# Fitting a nanobody to antibiotic biosynthesis monooxygenase

An asparagine on a strand, offering hydrogen bonds amid hydrophobic side chains, marks this site on antibiotic biosynthesis monooxygenase from Actinomycetes. An arginine-bearing helix and a long loop lie nearby. All structures and binding outcomes here are computed, not measured.

Target sequence: MSVVKINVLSVPEAQGEELEARFAKRAHSVDQAPGFEGFQMLRPTAGTESYYIVTQWDSEESFQAWAAQRTHRGPNESLSKQEGLLEFEIVEFD

Starting nanobody: EVQLVESGGGLVQPGGSLTLSCAASGFTISDYLMAWYRQAPGKKRELVAFILEDDFAVYMDSVKGRFTISRDNAKNSVYLQMNSLRAEDTAVYYCAADDPFGFLNSWGQGTLVTVSS

The predicted pose of the binder on its target:
């Protein structure tokens, strides 16, 4: 079952455009990750002041395998989530 | 076995300069967004600057024009050149290696910078 992971980021407005350009480039850095299904960067317009970095994975296991590669047994991983991690399963309709 | 080790902190006068270093082991920094964060007493840890794999750097407004982040992939190290230091720059500075989407970070132990007369 596909899952969605969202990193919620507060970014100073003056730097948003530069950050958007760099996240767009970085989306392609994981195109070959097993189970990765896609990336979206959402700019706030109303209802929130934060950017949403949205990724979709074919399973929780695929996300966790990718995350484990990045986190490598660090004793100092206490700040691995910034403004918050939101996690979803995709509800499929006919 | 992943480690990030910060160094170069110390006591400095206002208007002074310091260079912080972050040596990485157990992984290759060239594939990571590398960042500096800081935490002042009683405050939340805040982003200071980050540098992408192609050396594109982003700075928070509070340090833009005074701080410069750089990397040396051959030495597997990241640097923060801090100029025109102010009392409000006093904090523990942490080096971080960040995943492409900012979900997960590896952190160093931090190095203390004190800006005081």
């Amino acid at each position: 079952m596909s899952v969605v992971k969202i990193n919620v980021l507060s970014v100073p407005e003056a730097q948003g455009e530069e950050l958007e350009a760099r996240f767009a480039k970085r989306a392609h850095s994981v195109d070959q990750a097993p189970g990765f299904e896609g990336f979206q960067m959402l700019r706030p317009t109303a209802g929130t002041e934060s950017y949403y970095i949205v990724t979709q994975w074919d399973s929780e296991e695929s996300f966790q395998a990718w995350a484990a590669q990045r986190t490598h047994r660090g004793p100092n991983e206490s700040l691995s989530k910034q403004e918050g991690l939101l996690e979803f399963e995709i509800v499929e309709f006919d | 076995e992943v480690q990030l080790v910060e160094s170069g902190g110390g006591l400095v006068q206002p208007g002074g300069s310091l260079t912080l270093s972050c040596a990485a082991s157990g992984f290759t920094i060239s594939d990571y967004l590398m960042a500096w964060y800081r935490q002042a007493p009683g405050k939340k840890r805040e982003l200071v600057a980050f540098i992408l794999e192609d050396d594109f750097a982003v700075y928070m407004d509070s340090v833009k024009g005074r701080f410069t982040i750089s990397r040396d992939n051959a030495k597997n190290s990241v640097y923060l050149q801090m100029n025109s230091l102010r009392a409000e720059d006093t904090a523990v500075y942490y080096c971080a290696a960040d995943d492409p989407f900012g979900f997960l970070n590896s952190w160093g132990q931090g190095t203390l910078v004190t800006v005081s007369s």

Numbering runs sequentially along each chain, without an antibody scheme. Each variant mutates the parent, meaning the best binder so far. Initially, the binder's CDR3 loop hydrogen-bonds to target Asn7, while CDR2 meets target Arg22 and Arg26.

## 1. Position 105

CDR3 Asn105 only grazes target Thr71, Glu77, Leu79 and Ser80. What does mutating asparagine 105 to serine do?

Predicted affinity hardly changes, and the parent stays. The variant's placement is uncertain, but exchanging small polar residues at a marginal contact probably costs little.

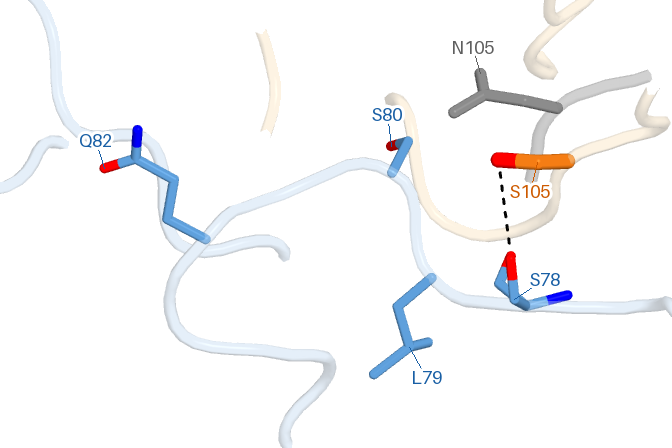
Asparagine 105 to serine, with the old side chain gray, the new one orange, and target Ser78, Leu79, Ser80 and Gln82 blue. Only one of the repeated predictions is pictured each time, with dashes for its possible hydrogen bonds; only those that persist from model to model count as bonds in the text.

## 2. Positions 54, 98 and 103

Binder Asp54 forms a salt bridge with target Arg22, binder Asp98 has no steady partner, and binder Phe103 nestles among target residues including Phe63, Trp66 and Leu85. What follows from aspartate 54 to tryptophan, aspartate 98 to glutamine and phenylalanine 103 to glutamate?

The modelled interaction gets weaker, so the mutations are dropped. No reliable structure emerges; losing a salt bridge and putting charge in hydrophobic surroundings are both plausible causes.

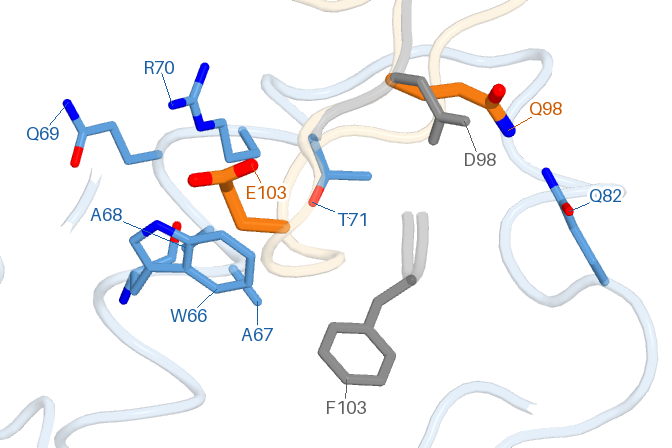
Phenylalanine 103 to glutamate and aspartate 98 to glutamine, overlaid on the parent's pose near target Trp66, Arg70 and Gln82.

## 3. Positions 59 and 100

CDR2 Tyr59 makes a backbone hydrogen bond to target Gln15, and CDR3 Pro100 rests against target Arg70. How do tyrosine 59 to histidine and proline 100 to leucine fare?

They come out level with the parent, which is retained. Binder His59 only brushes target Pro12 and Gln15, while Leu100 meets target Arg26. A new backbone bond from binder Ala57 to target Gln15 may offset the lost one.

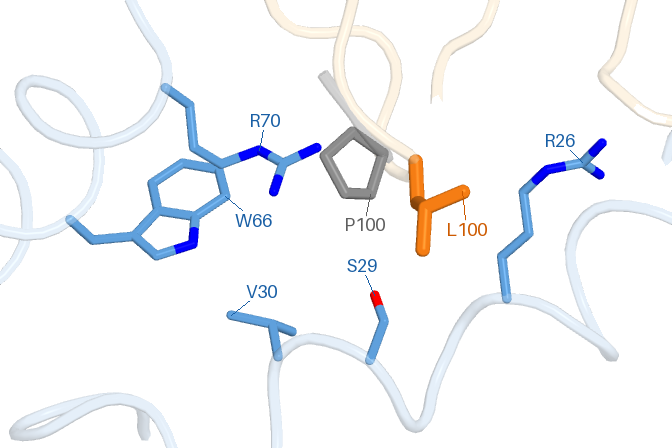
Proline 100 to leucine, with target Arg26, Ser29 and Arg70.

## 4. Positions 56, 58 and 102

In CDR2, Phe56 lies against target Glu18 and Arg22, and Val58 against target Gln15; the backbone of CDR3 Gly102 bonds to target Asn7. What about phenylalanine 56 to isoleucine, valine 58 to leucine and glycine 102 to tyrosine?

This combination is expected to hurt and is discarded. Losing the aromatic face at 56 may contribute, but with no dependable pose the cause is unresolved.

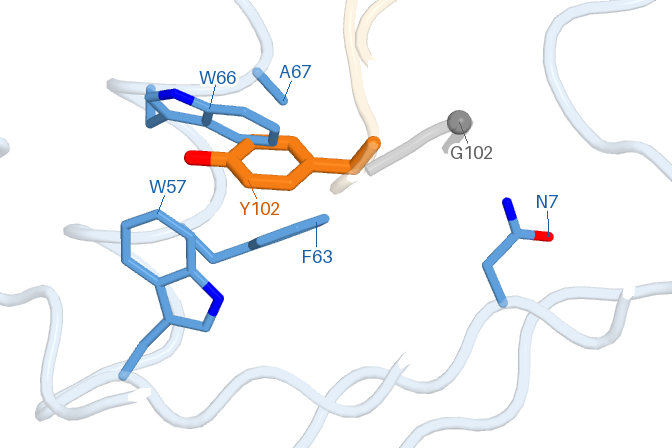
Glycine 102 to tyrosine, overlaid on the parent's pose near target Asn7, Phe63 and Trp66.

## 5. Positions 52, 102 and 105

CDR2 Leu52 touches target Arg22 and Arg26, while in CDR3 Gly102 bonds to target Asn7 and Asn105 skims the target's long loop. What comes of leucine 52 to glutamate, glycine 102 to threonine and asparagine 105 to aspartate?

By the model, the variant is less likely to bind, and the parent stands. Its geometry is uncertain, although a beta-branched threonine might distort the backbone at 102.

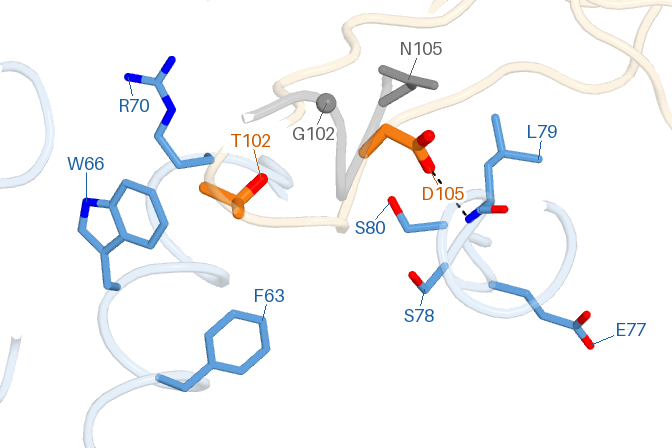
Asparagine 105 to aspartate and glycine 102 to threonine, with target Trp66, Arg70 and Glu77.

## 6. Positions 58, 104 and 105

The binder's Val58 touches target Gln15, its Leu104 touches target Ala67, and its Asn105 grazes target Glu77. How does it respond to valine 58 to leucine, leucine 104 to glycine and asparagine 105 to aspartate?

Predicted affinity decreases, and nothing is kept. Without a trustworthy pose, explanations are tentative: glycine may loosen CDR3, or aspartate may repel target Glu77.

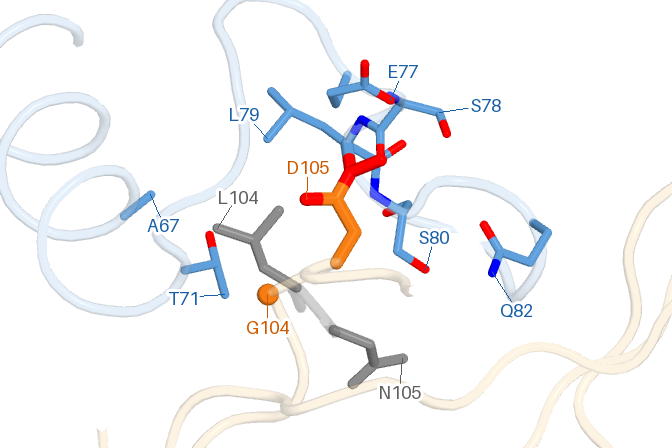
Asparagine 105 to aspartate and leucine 104 to glycine, with target Ala67, Thr71 and Glu77.

## 7. Positions 56, 102 and 103

Binder Phe56 leans on target Glu18 and Arg22; binder Gly102 and Phe103 meet the strand carrying target Asn7. What happens with phenylalanine 56 to aspartate, glycine 102 to tyrosine and phenylalanine 103 to glutamine?

The modelled interaction weakens, leaving the parent in place. New contacts cannot be assigned reliably, but turning two phenylalanines polar probably sacrifices hydrophobic packing.

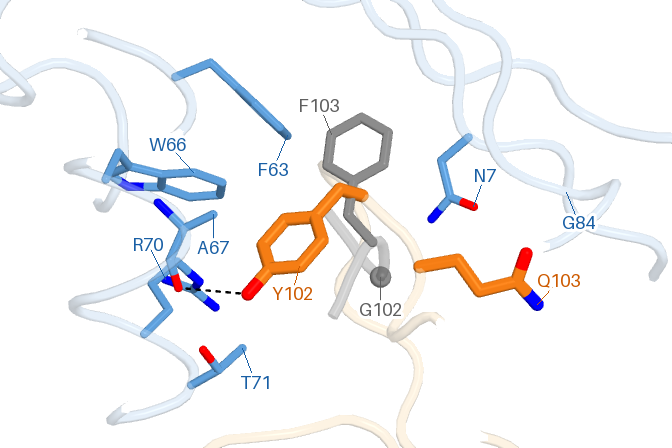
Phenylalanine 103 to glutamine and glycine 102 to tyrosine, with target Asn7, Phe63 and Trp66.

## 8. Positions 58, 101 and 103

CDR3 Phe101 fills a pocket including target Val30, Phe39, Ile53 and Trp66. Its neighbour Phe103 also reaches target Trp66, and binder Val58 touches target Gln15. What results from valine 58 to alanine, phenylalanine 101 to leucine and phenylalanine 103 to leucine?

Together they are expected to hurt and are set aside. The pose is unresolved; all three side chains shrink, which may leave gaps.

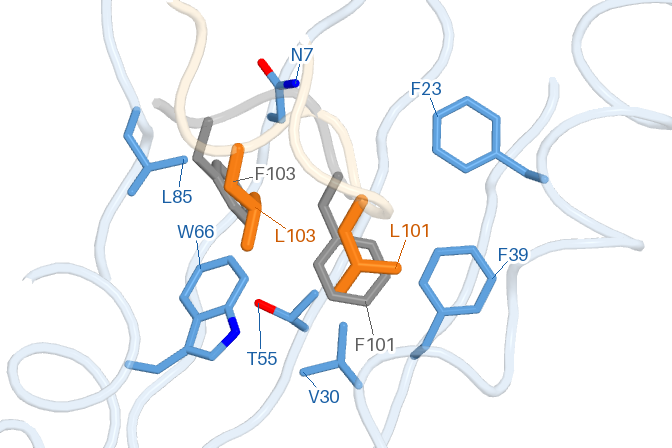
Phenylalanines 101 and 103 to leucine, with target Asn7, Phe39, Trp66 and Leu85.

## 9. Positions 32 and 101

CDR1 Tyr32 touches target Arg70, and binder Phe101 occupies its pocket. What is the effect of tyrosine 32 to phenylalanine with phenylalanine 101 to leucine?

Predicted affinity holds about steady, so the parent remains. Binder Phe32 touches target Arg70 and Thr71. Binder Leu101 loses the backbone bond to target Asn7 but still reaches Val30, Phe39 and Trp66 in the pocket. This tolerance suggests that the previous loss involved position 58 or 103.

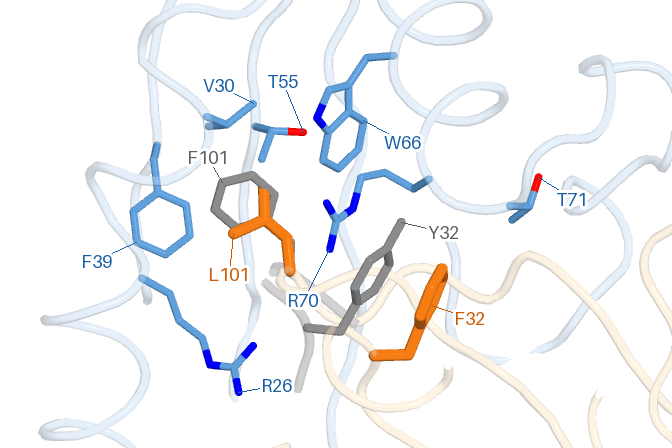
Phenylalanine 101 to leucine and tyrosine 32 to phenylalanine, with target Val30, Phe39, Trp66 and Arg70.

## 10. Positions 52, 59 and 105

The binder's Leu52 contacts target Arg22 and Arg26, its Tyr59 bonds to target Gln15, and its Asn105 is peripheral. Where do leucine 52 to tyrosine, tyrosine 59 to serine and asparagine 105 to serine lead?

Binding becomes less likely, by the model, and the variant is dropped. No pose is dependable. Since serine 105 alone is neutral, suspicion falls on CDR2, where tyrosine might crowd the target's arginines.

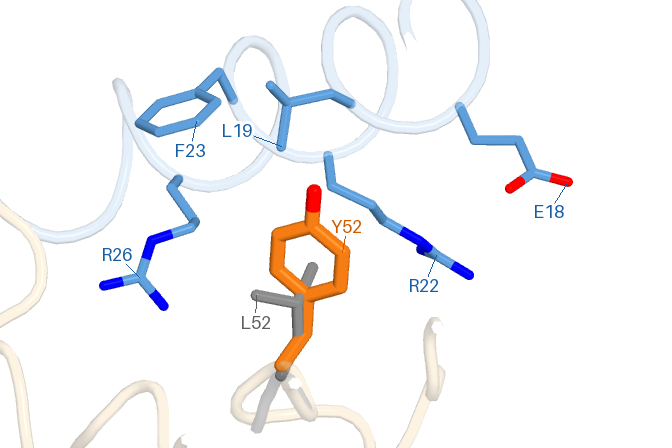
Leucine 52 to tyrosine, overlaid on the parent's pose near target Arg22, Phe23 and Arg26.

## 11. Positions 104 and 105

Binder Leu104 sits against target Ala67, and binder Asn105 skims the long loop. Does leucine 104 to valine with asparagine 105 to serine matter?

The pair is expected neither to help nor to hurt, and is not adopted. Contacts are uncertain, though both mutations are conservative, which may explain the tolerance.

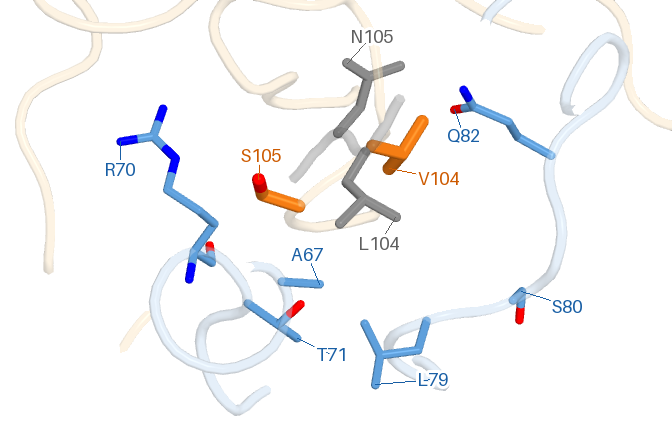
Asparagine 105 to serine and leucine 104 to valine, with target Ala67, Thr71 and Gln82.

## 12. Positions 32 and 98

Binder Tyr32 rests on target Arg70, whereas binder Asp98 lacks a steady contact. What do tyrosine 32 to glycine and aspartate 98 to asparagine change?

The modelled interaction is about as strong as before, and the parent stays. Although the variant cannot be placed reliably, the ring at 32 seems dispensable.

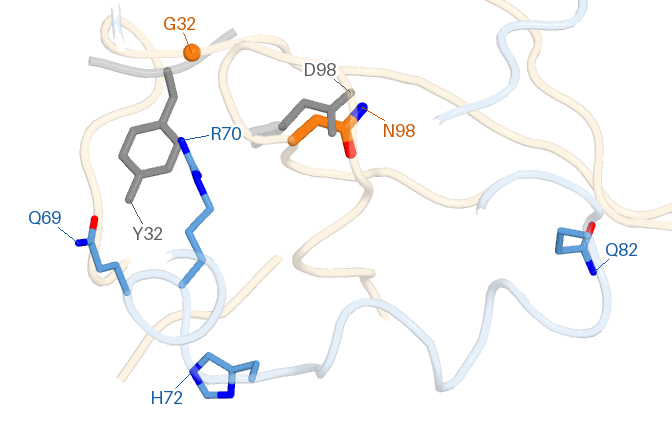
Tyrosine 32 to glycine and aspartate 98 to asparagine, with target Arg70, His72 and Gln82.

## 13. Position 100

CDR3 Pro100 lies against target Arg70. How does proline 100 to glutamine fare alone?

Predicted affinity is essentially unchanged, so the parent is kept. Binder Gln100 touches target Arg26 and hydrogen-bonds to target Ser29, while binder Asp99 gains a salt bridge with target Arg70. Losing proline's rigidity may cancel these gains.

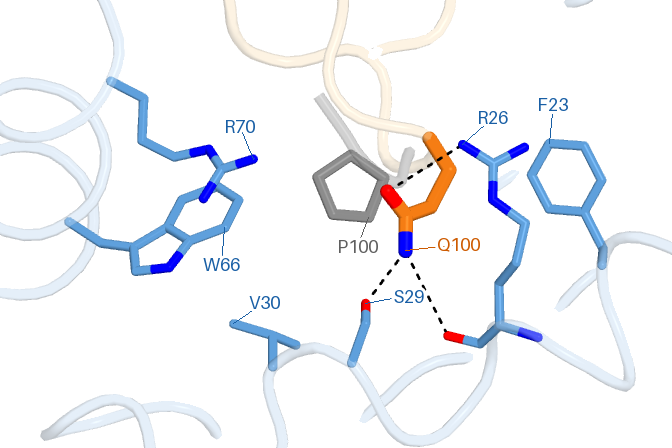
Proline 100 to glutamine, with target Arg26, Ser29 and Arg70.

## 14. Positions 98 and 104

In CDR3, Asp98 has no consistent partner and Leu104 touches target Ala67. What about aspartate 98 to leucine with leucine 104 to valine?

Predicted affinity increases, and this variant becomes the parent. Binder Leu98 still lacks a steady contact, but Val104 lies against target Gln82, which now hydrogen-bonds to the binder backbone at 102 and 104. Valine brings no gain in variant 11, so removing the charge at 98 may help CDR3 resettle, though neither mutation is isolated.

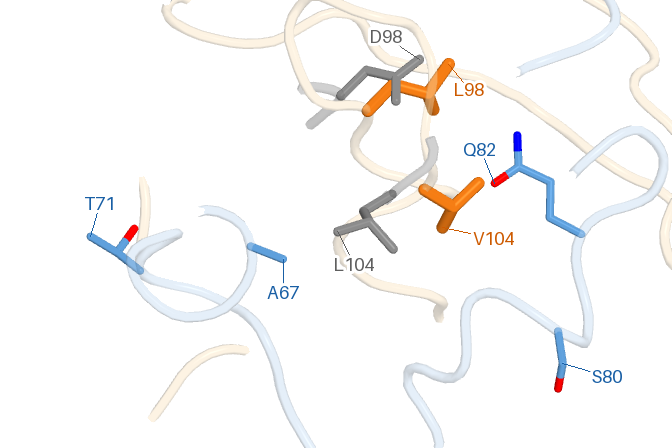
Leucine 104 to valine and aspartate 98 to leucine, with target Ala67 and Gln82.

## 15. Position 52

CDR2 Leu52 rests against target Arg22 and Arg26. What does leucine 52 to aspartate do?

The modelled interaction gets stronger, and the mutation is carried forward. Binder Asp52 forms salt bridges with both arginines, and binder Tyr37 gains a hydrogen bond to target Gln82. This single mutation earns the credit, most likely because a carboxylate complements charges that leucine can only touch.

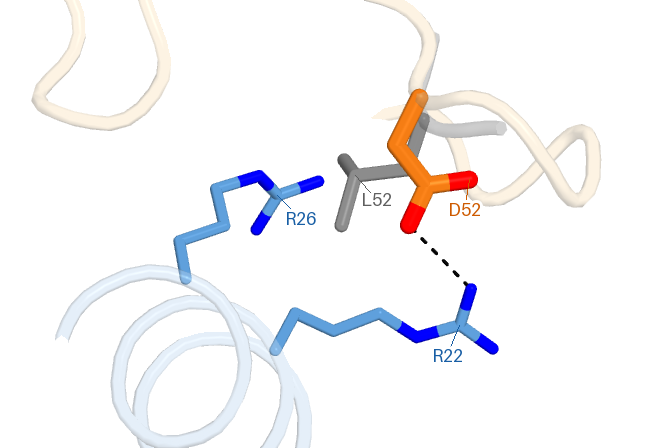
Leucine 52 to aspartate, with target Arg22 and Arg26.

## 16. Positions 32, 102 and 105

In this parent, Tyr32 bonds to the backbone of target Arg70, Gly102 bonds to target Asn7 and Gln82, and Asn105 contacts target Thr71 and Ser78. What follows from tyrosine 32 to valine, glycine 102 to tyrosine and asparagine 105 to alanine?

The variant is more likely to bind, by the model, and replaces the parent. Binder Tyr102 keeps the bond to target Asn7 and reaches target Leu9, Leu19, Phe23 and Ile53. Binder Val32 and Ala105 meet target His72, and Ala105 pairs backbones with target Gly74.

Covering that hydrophobic patch plausibly helps. Yet the same tyrosine appears in variants 4 and 7, so its value may depend on the surrounding sequence.

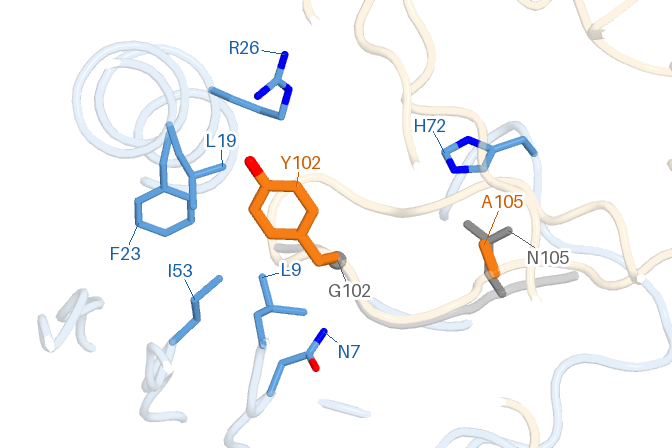
Glycine 102 to tyrosine and asparagine 105 to alanine, with target Asn7, Leu9, Leu19, Phe23 and His72.

## 17. Positions 52 and 104

Binder Asp52 pairs with target Arg22 and Arg26, and binder Val104 holds target Gln82. What happens with aspartate 52 to leucine and valine 104 to leucine?

Predicted affinity decreases sharply, and the parent stands. Binder Leu52 touches target Arg22 with neither salt bridge, while Leu104 leaves target Gln82 and only grazes target Leu79. Variant 15 suggests that the lost charge pairing explains at least part of the drop.

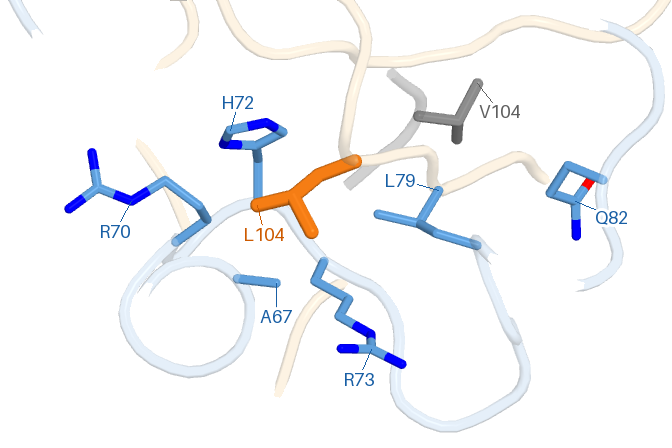
Valine 104 to leucine, with target His72, Leu79 and Gln82.

## 18. Positions 57 and 100

CDR2 Ala57 makes a backbone bond to target Gln15, and CDR3 Pro100 now touches target Arg26 and Val30. How do alanine 57 to asparagine and proline 100 to glutamine fare?

The pair is expected to help, and both are kept. Binder Asn57 preserves the backbone bond, Gln100 adds a hydrogen bond to target Ser29, and binder Asp54 gains a salt bridge with target Lys25. Because glutamine alone is neutral in variant 13, the gain may depend on Asn57 or on the changed parent.

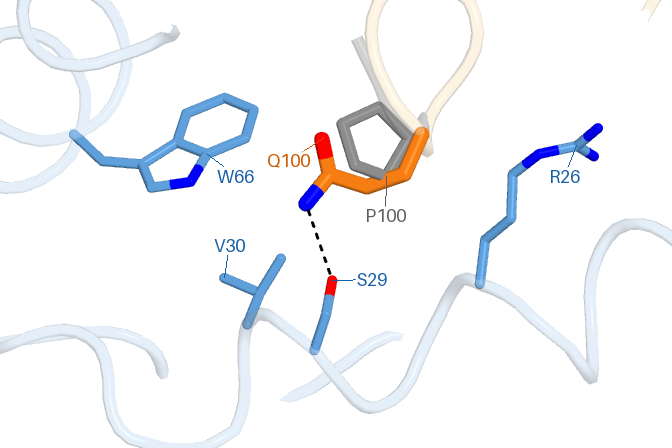
Proline 100 to glutamine, with target Arg26, Ser29 and Val30.

## 19. Positions 31, 53 and 56

CDR1 Asp31 has no steady partner. In CDR2, Glu53 forms salt bridges with target Lys25 and Arg26, and Phe56 covers target Gln15, Glu18, Leu19 and Arg22. What comes of aspartate 31 to glycine, glutamate 53 to aspartate and phenylalanine 56 to tryptophan?

The modelled interaction strengthens, and all three are adopted. The binder's Gly31 brushes target Arg26, its Asp53 has no steady contact, and its Trp56 lies on target Glu18, Leu19 and Arg22. The broader ring may pack better, but with salt bridges lost, the contacts do not readily explain the gain.

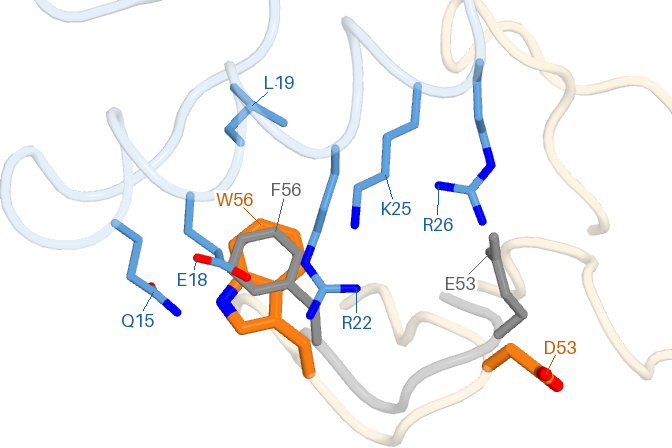
Phenylalanine 56 to tryptophan and glutamate 53 to aspartate, with target Glu18, Leu19, Arg22, Lys25 and Arg26.

## What this target wants from a binder

Variant 19 is the best overall, combining the mutations of variants 14, 15, 16, 18 and 19. By the model, it is far more likely to bind than the starting nanobody, and its interface is confidently predicted.

Final nanobody: EVQLVESGGGLVQPGGSLTLSCAASGFTISGVLMAWYRQAPGKKRELVAFIDDDDWNVYMDSVKGRFTISRDNAKNSVYLQMNSLRAEDTAVYYCAALDQFYFVASWGQGTLVTVSS

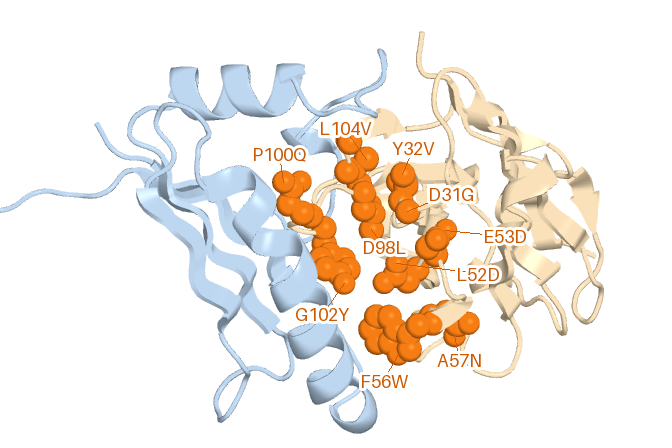
The final complex, with the target pale blue, the binder pale orange and side chains that differ from the start as orange spheres.

The predictions favor a hydrophobic CDR3 tip at binder positions 101 to 103, with backbone hydrogen bonds to target Asn7. All three end up aromatic, although leucine appears tolerable at 101. Beside them, compact Val104 and Ala105 fit against target Gln82 and His72, respectively, while Gln100 reaches target Ser29 and position 98 is uncharged. These residues improve the predictions only within combinations, so their separate contributions remain uncertain.

In CDR2, the clearest preference is aspartate at 52, pairing with target Arg22 and Arg26, alongside an aromatic residue at 56 on the same target helix.

The predictions disfavor returning binder positions 52 and 104 to leucine. Every variant that removes the ring at 56 or 103, enlarges 58 to leucine or puts aspartate at 105 also fares worse, though always with other mutations present.